The target is a helix-turn-helix domain-containing protein from Streptomyces.

Target sequence: MTEVARSPLGPAGNNVRRNIRRLREQRRWSYRDMEERLARAGRAIPVVALSAIDAGERHVDVDDLVALAAAFGLTPGELLEPPADCETCHGAPPPGFMCMECETSGGRNAPTSVRDMR

Starting nanobody, numbered sequentially along the chain: EVQLVESGGGLVQAGGSLRLSCVASGISANLNHAAWYRQPPGNERDWVATIVDGFTIYADSVKGRFTVSRDNAKNTLYLQMNSLEPEDTATYYCWDILKDIWGQGTLVTVSS

This is the structural model for those sequences.
């Protein structure tokens, strides 16, 4: 079914799209696997719609986001953050640069211990 | 190992209220990613509500009448059911989504 109207994805929408792609690929889930897990969380998103989300052709609404977070075992906030493994910069642009794809900044010195700050 | 135990079910008249509890136990017990399902007599389990980190989504049939909440100190998930109708009669289950663990269920009967 074609959606009535679509705005271009903003940065938050693209973050979610990229995080969903990354997580699905890391876990080796098919779109069918995702569909099943989302249905069990109460918000089925059909394979066709999941493929459209991946292509940036369909938006993720907030109820979709909650169900996706449930399926992946993350918070909705974590899905909204810039991907740690951006396909362009892998979450670590060079110092003094910003990745144009995910807008992550390398800062003055790329932090080698961001994960260790915990 | 995580175990889930539902309680609070019973007989109530239409228009009444009940609060169900789901107590999680075990070394990694955490109901931040959980759901409520119900199984009406002779039917399949139907989704009722999902909670993820305090955010909730509800089936259309229960929106505005049911509320999910969590008490982290007691490791307990609640389902507050208001304005109950006979079609709400079912065995209610809580489900740990990530561990794929279900409770044994608690029966709710709503009489007219």
């Amino acid at each position: 079914m074609t959606e009535v109207a679509r705005s271009p994805l903003g940065p938050a929408g693209n973050n979610v799209r990229r995080n969903i792609r990354r997580l699905r690929e890391q876990r080796r889930w098919s779109y069918r696997d995702m569909e099943e897990r989302l249905a069990r969380a109460g918000r089925a998103i059909p394979v066709v719609a999941l493929s459209a989300i991946d292509a940036g052709e369909r938006h993720v609404d907030v109820d979709d986001l909650v169900a996706l977070a449930a399926a992946f075992g993350l918070t909705p906030g974590e899905l909204l953050e810039p991907p740690a493994d951006c396909e362009t910069c892998h979450g670590a642009p060079p110092p003094g640069f910003m990745c144009m794809e995910c807008e992550t900044s390398g800062g003055r010195n790329a932090p080698t211990s961001v994960r260790d700050m915990r | 190992e995580v175990q889930l135990v539902e309680s609070g079910g019973g007989l109530v008249q239409a228009g009444g209220s009940l609060r169900l509890s789901c107590v999680a136990s075990g070394i990694s017990a955490n109901l931040n990613h959980a759901a409520w399902y119900r199984q009406p007599p002779g039917n399949e389990r139907d989704w009722v509500a999902t909670i993820v980190d305090g955010f909730t989504i509800y089936a259309d049939s229960v929106k505005g009448r049911f509320t999910v909440s969590r008490d982290n100190a007691k490791n307990t998930l609640y389902l507050q059911m208001n304005s109950l109708e006979p079609e709400d009669t079912a065995t209610y289950y809580c489900w740990d989504i990530l561990k794929d663990i279900w409770g044994q269920g608690t029966l709710v009967t709503v009489s007219s």

All structures and binding outcomes here are computed, and none has been measured.

## Step 1: A34M/W95Y

A34M/W95Y is modeled first, and it appears to enhance binding. Binder residue 34 makes no lasting contact either way, while Y95 in CDR3 lies against target R40 as the tryptophan did. Binder I97 gains a backbone hydrogen bond to R40, and I97 and T50 both pack against target A41, although binder D100 loses its salt bridge to R40. The smaller ring may allow a closer fit, but neither edit is tested alone. Both carry forward.

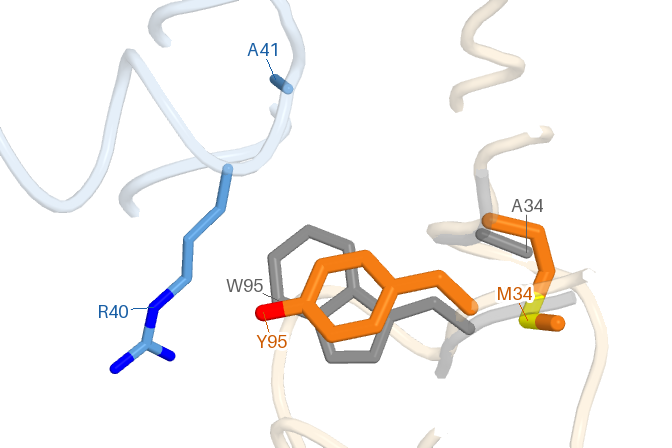
W95Y and A34M near target R40 and A41, with old side chains gray, new ones orange and target residues blue. These views use one predicted model apiece and draw its polar contacts as dashes; the discussion ignores those that don't recur across predictions.

## Step 2: T50Q/V52Q/D100A

Set against the best design so far, T50Q/V52Q/D100A is predicted to be far inferior, with no reliable pose. In CDR2, T50 had hydrogen-bonded to the backbone of target A41, and V52 had rested on target V66, A69 and A70. Long, polar glutamines probably suit that shallow, nonpolar surface poorly, and A100 also removes a charge beside target R40.

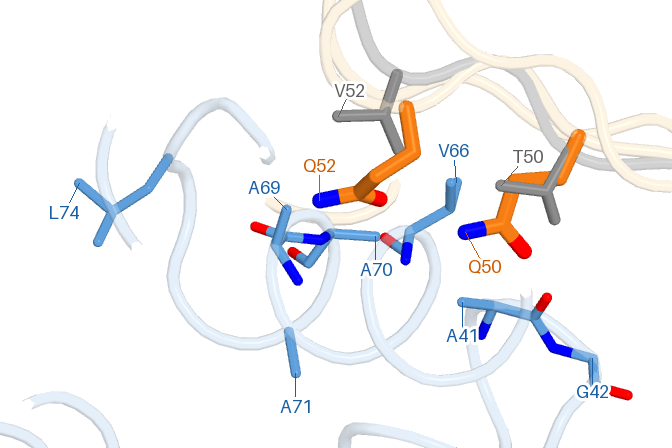
V52Q and T50Q overlaid on the earlier pose, near target A41, V66, A69 and A70.

## Step 3: A35L/I57L

If A35L/I57L is made, the nanobody is expected to bind much worse. L35 in CDR1 only grazes target R40 and A41, while L57 in CDR2 keeps target D63 and V66 but trades R43 for A67. The pose shifts, costing binder W47 and I97 their hydrogen bonds to the target. Added bulk at 35 may be responsible.

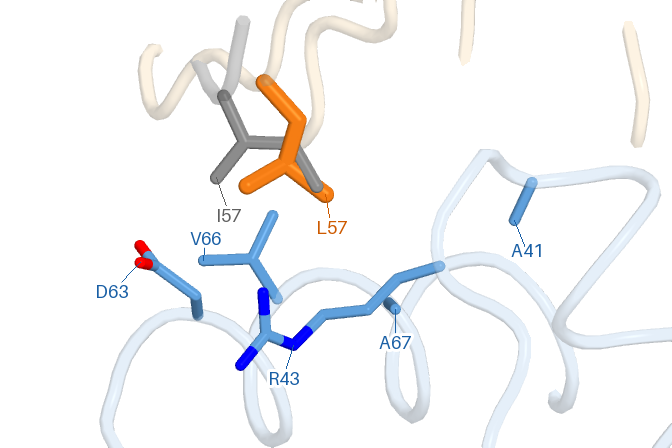
I57L among target A41, R43, D63, V66 and A67.

## Step 4: I57R/Y95G/I97W

In the I57R/Y95G/I97W variant, predicted recognition is far poorer, and no dependable pose emerges. Glycine removes the ring against target R40, tryptophan may crowd the spot I97 filled on R40 and A41, and R57 brings positive charge near target R43. Any of these could be enough.

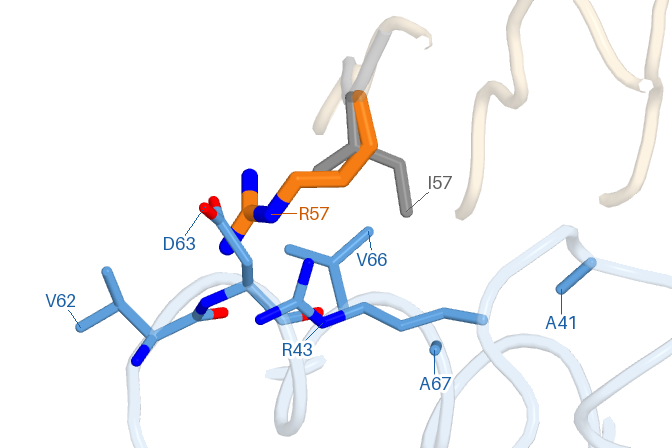
I57R overlaid on the earlier pose, near target R43, D63 and V66.

## Step 5: F55Y/I97S

The predicted effect of F55Y/I97S is much weaker binding, with the placement left uncertain. Tyrosine retains the ring that F55 laid on target V66 and P76, whereas serine gives up most of the side chain covering target R40 and A41. I97S is therefore the more plausible cause.

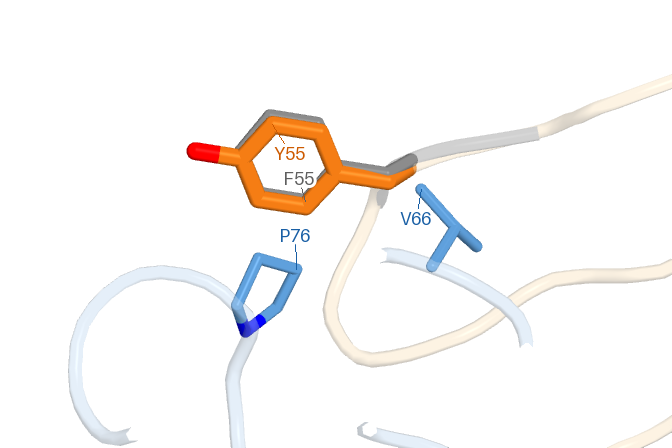
F55Y beside target V66 and P76.

## Step 6: T50E/F55L

Relative to the best design so far, T50E/F55L is predicted to bind worse. The nanobody docks differently: E50 forms a salt bridge with target R24 and touches S30, while L55 meets target E25. These new contacts apparently do not make up for leaving target A41, V66 and P76.

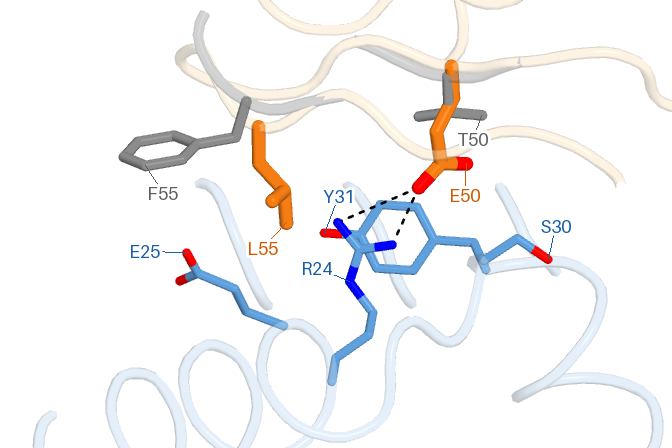
T50E and F55L near target R24, E25, S30 and Y31, with the old binder overlaid on the new pose.

## Step 7: S28G/H33F/D53E

Modeling S28G/H33F/D53E suggests that it impairs binding. Binder residue 28 stays clear of the target, and E53 touches target T75 as D53 did. F33 in CDR1 still covers target A70 and G73, but its ring cannot reproduce histidine's hydrogen bond to the backbone of target L74. That loss may explain the decline, along with binder V52 slipping off target A69.

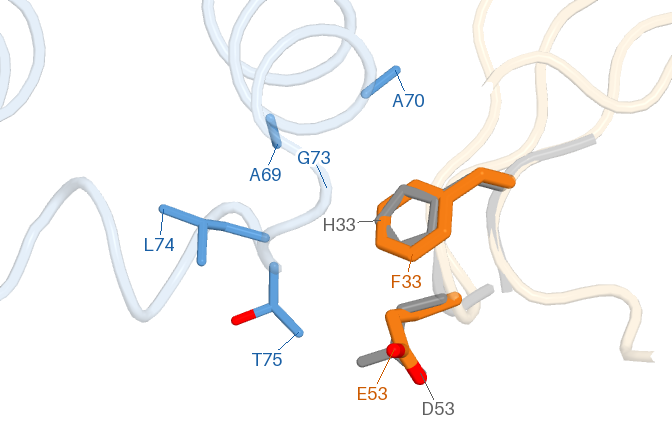
H33F and D53E beside target A70, G73, L74 and T75.

## Step 8: I97A/L98I

Compared with the best design so far, I97A/L98I comes out far inferior in predicted binding and finds no convincing pose. Alanine shortens the side chain lying on target R40 and A41, and isoleucine reshapes the one on target G73. Together with step 5, this suggests that position 97 needs some nonpolar bulk.

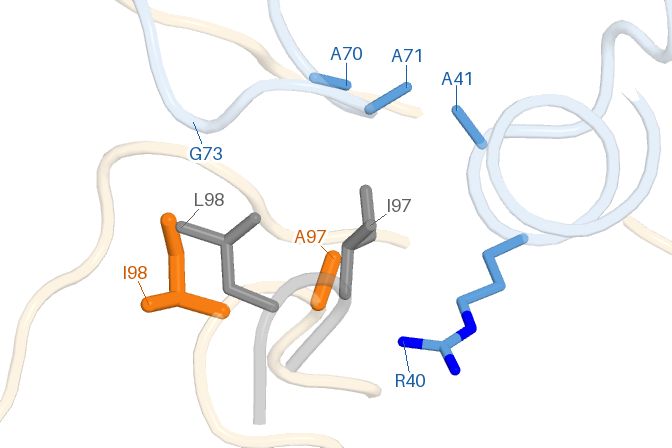
I97A and L98I overlaid on the earlier pose, near target R40, A41 and G73.

## Step 9: A35I/V52T/Y95R

With A35I/V52T/Y95R, the nanobody is predicted to bind much worse, and its position is unresolved. R95 would put like charges together at target R40, T52 brings a hydroxyl to the nonpolar patch around target V66 and A70, and binder residue 35 is again enlarged. Their effects cannot be separated.

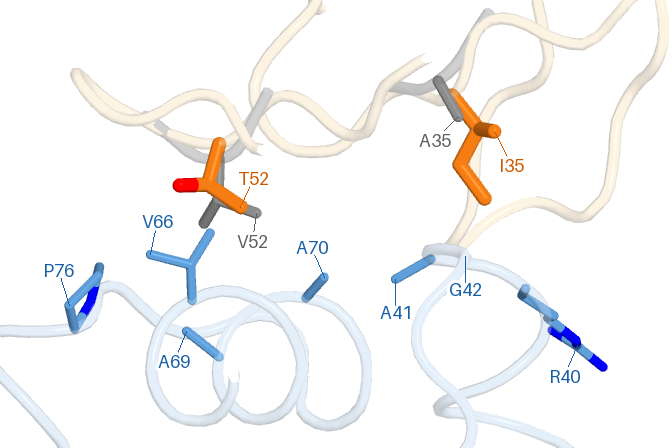
V52T and A35I overlaid on the earlier pose, near target R40, V66, A69 and A70.

## Step 10: H33V/D53N/I57V

For H33V/D53N/I57V, computed recognition is far poorer, with no trustworthy pose. V33 cannot make the side-chain hydrogen bond to target L74, and V57 offers less surface to target R43, D63 and V66. Both plausibly matter, as might the loss of charge at 53, beside target T75.

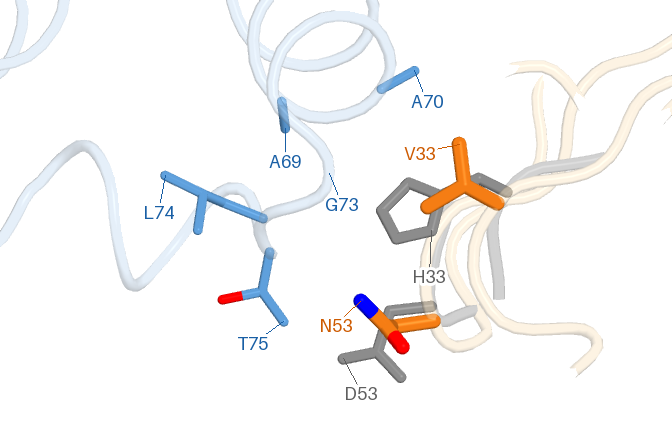
H33V and D53N near target A70, G73, L74 and T75.

## Step 11: L31T/D53F/F55Y/L98V

The expected effect of L31T/D53F/F55Y/L98V is stronger binding. Binder residue 31 remains out of contact, F53 replaces a carboxylate with a ring on target T75, and Y55 keeps target V66 and P76, which supports blaming I97S in step 5. The smaller V98 only brushes the target, perhaps letting CDR3 settle: I97 reaches target A70 and D100 regains its salt bridge to R40, though V52 leaves target A69. No single edit can be credited, and all four carry forward.

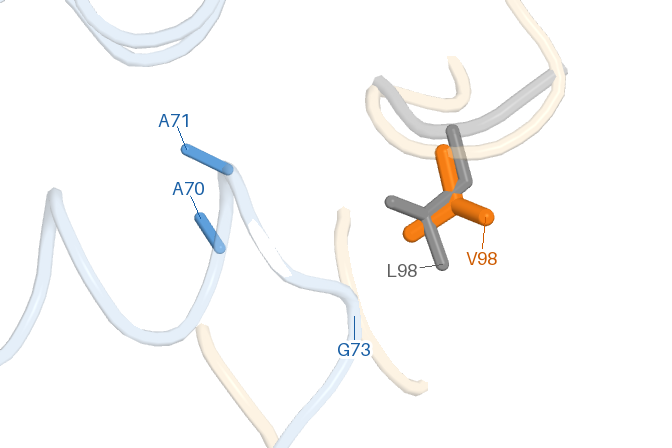
L98V beside target A70, A71 and G73.

## Step 12: F53D/G54E/Y95W/V98L

Against the best design so far, F53D/G54E/Y95W/V98L is expected to bind much worse. Three of these edits restore starting residues, and E54 makes no stable contact. D53 hardly reaches target T75, while W95 sits on target R40 and L98 on G73. Binder Y37 and I97 lose hydrogen bonds to target A39 and R40, respectively, and T50 no longer packs against A41, as if the larger CDR3 side chains held the surfaces apart.

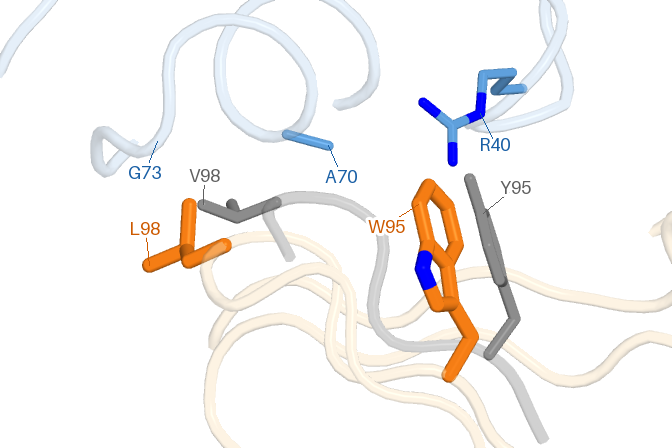
V98L and Y95W near target R40, A70 and G73.

## Step 13: T50I/I57L/D100E

When T50I/I57L/D100E is modeled, it appears to impair binding severely, leaving no settled pose. I50 lacks the hydroxyl that bonded to the backbone of target A41. E100 keeps the charge facing target R40 but extends its reach, and L57 changes the branching against target V66. The missing hydroxyl is a reasonable suspect.

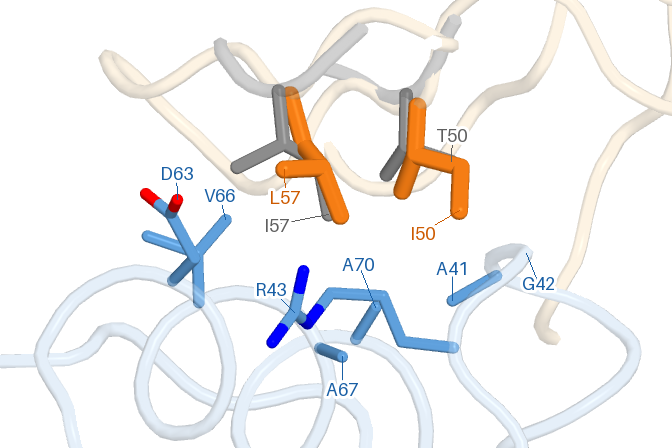
I57L and T50I overlaid on the earlier pose, near target A41, R43, D63 and V66.

## Step 14: S28G/G54E/I57L

Set against the best design so far, S28G/G54E/I57L is predicted to be superior. Neither G28 nor E54 holds a contact with the target. L57 keeps target D63 and V66 but lets go of R43, and binder Y95 gains a hydrogen bond to target R40. That bond may help, though the contacts do not show which edit brings it about. Each edit appeared earlier in a losing combination, so those losses did not rule it out. All three carry forward.

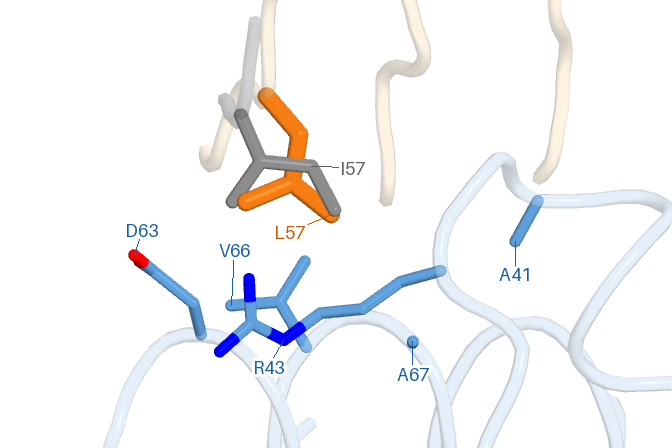
I57L beside target A41, R43, D63, V66 and A67.

## Step 15: H33S/T50F

If H33S/T50F is made, binding is expected to be much worse, and no pose is well supported. Serine is probably too short to replace histidine's bond to target L74, while phenylalanine puts a large ring with no hydroxyl against target A41.

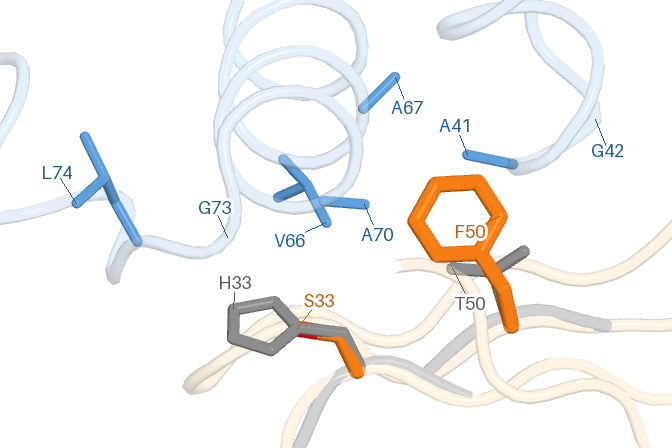
H33S and T50F overlaid on the earlier pose, near target A41, A70, G73 and L74.

## Step 16: T50H/F53Y/D100E

In the T50H/F53Y/D100E variant, modeled recognition is far poorer and the docking is uncertain. Histidine can form hydrogen bonds but may be too large for threonine's place on target A41. Y53 adds a hydroxyl near target T75, and E100 again lengthens the partner of target R40, so the cause remains open.

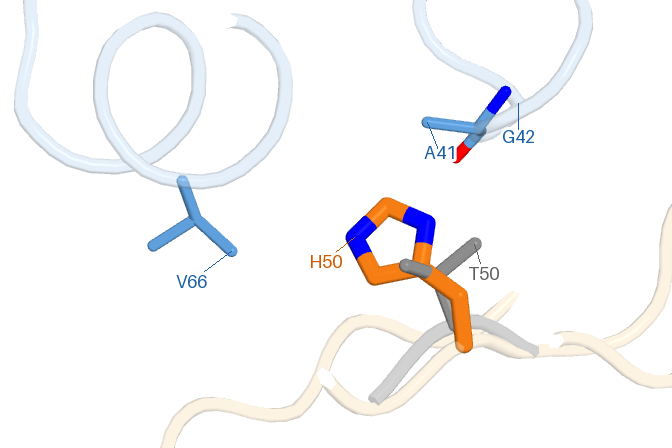
T50H overlaid on the earlier pose, near target A41, G42 and V66.

## Step 17: Y55H/Y95W

The computed effect of Y55H/Y95W is much weaker binding. H55 still touches target V66 and P76, and W95 still lies on target R40, but without tyrosine's hydrogen bond. Binder Y37 and W47 lose their bonds to the backbone of target A39 and A41, and T50 loses its packing on A41. The resemblance to step 12 points toward tryptophan, although H55 may contribute.

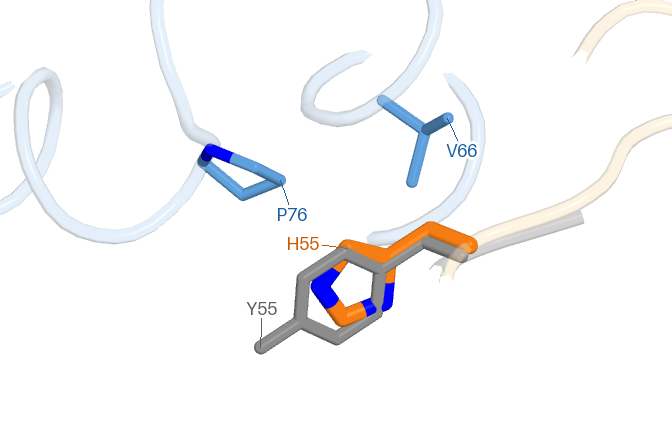
Y55H beside target V66 and P76.

## What the target wants

The best design overall comes from step 14 and is predicted to bind far better than the start, with a confidently modeled interface. It carries S28G/L31T/A34M/D53F/G54E/F55Y/I57L/W95Y/L98V.

Final sequence: EVQLVESGGGLVQAGGSLRLSCVASGIGANTNHMAWYRQPPGNERDWVATIVFEYTLYADSVKGRFTVSRDNAKNTLYLQMNSLEPEDTATYYCYDIVKDIWGQGTLVTVSS

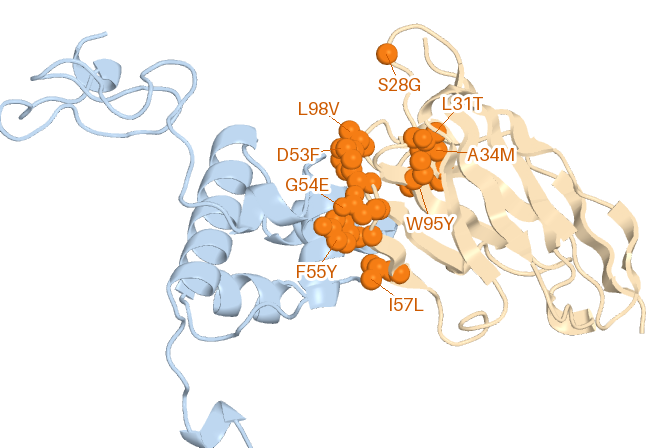
The final complex, with the target pale blue, the binder pale orange and side chains that differ from the start as orange spheres.

The predictions favor a close fit around target A39 to G42. Framework Y37 and W47 hydrogen-bond to the target backbone there, as does T50, whose small size and hydroxyl seem well matched to A41. Target R40 is best served by tyrosine at binder position 95, a medium-sized nonpolar side chain such as isoleucine at 97, and aspartate at 100.

Along target D63 to P76, the favored binder has aliphatic residues at 52 and 57, aromatic rings at 53 and 55, and histidine at 33 to reach the backbone of L74. Valine at 98 accompanies the better designs.

Because edits always came in groups, the warnings are inferences too. The predictions argue against replacing binder H33, T50 or I97, enlarging A35, making 52 polar, returning to tryptophan at 95, or bringing positive charge near target R40 and R43.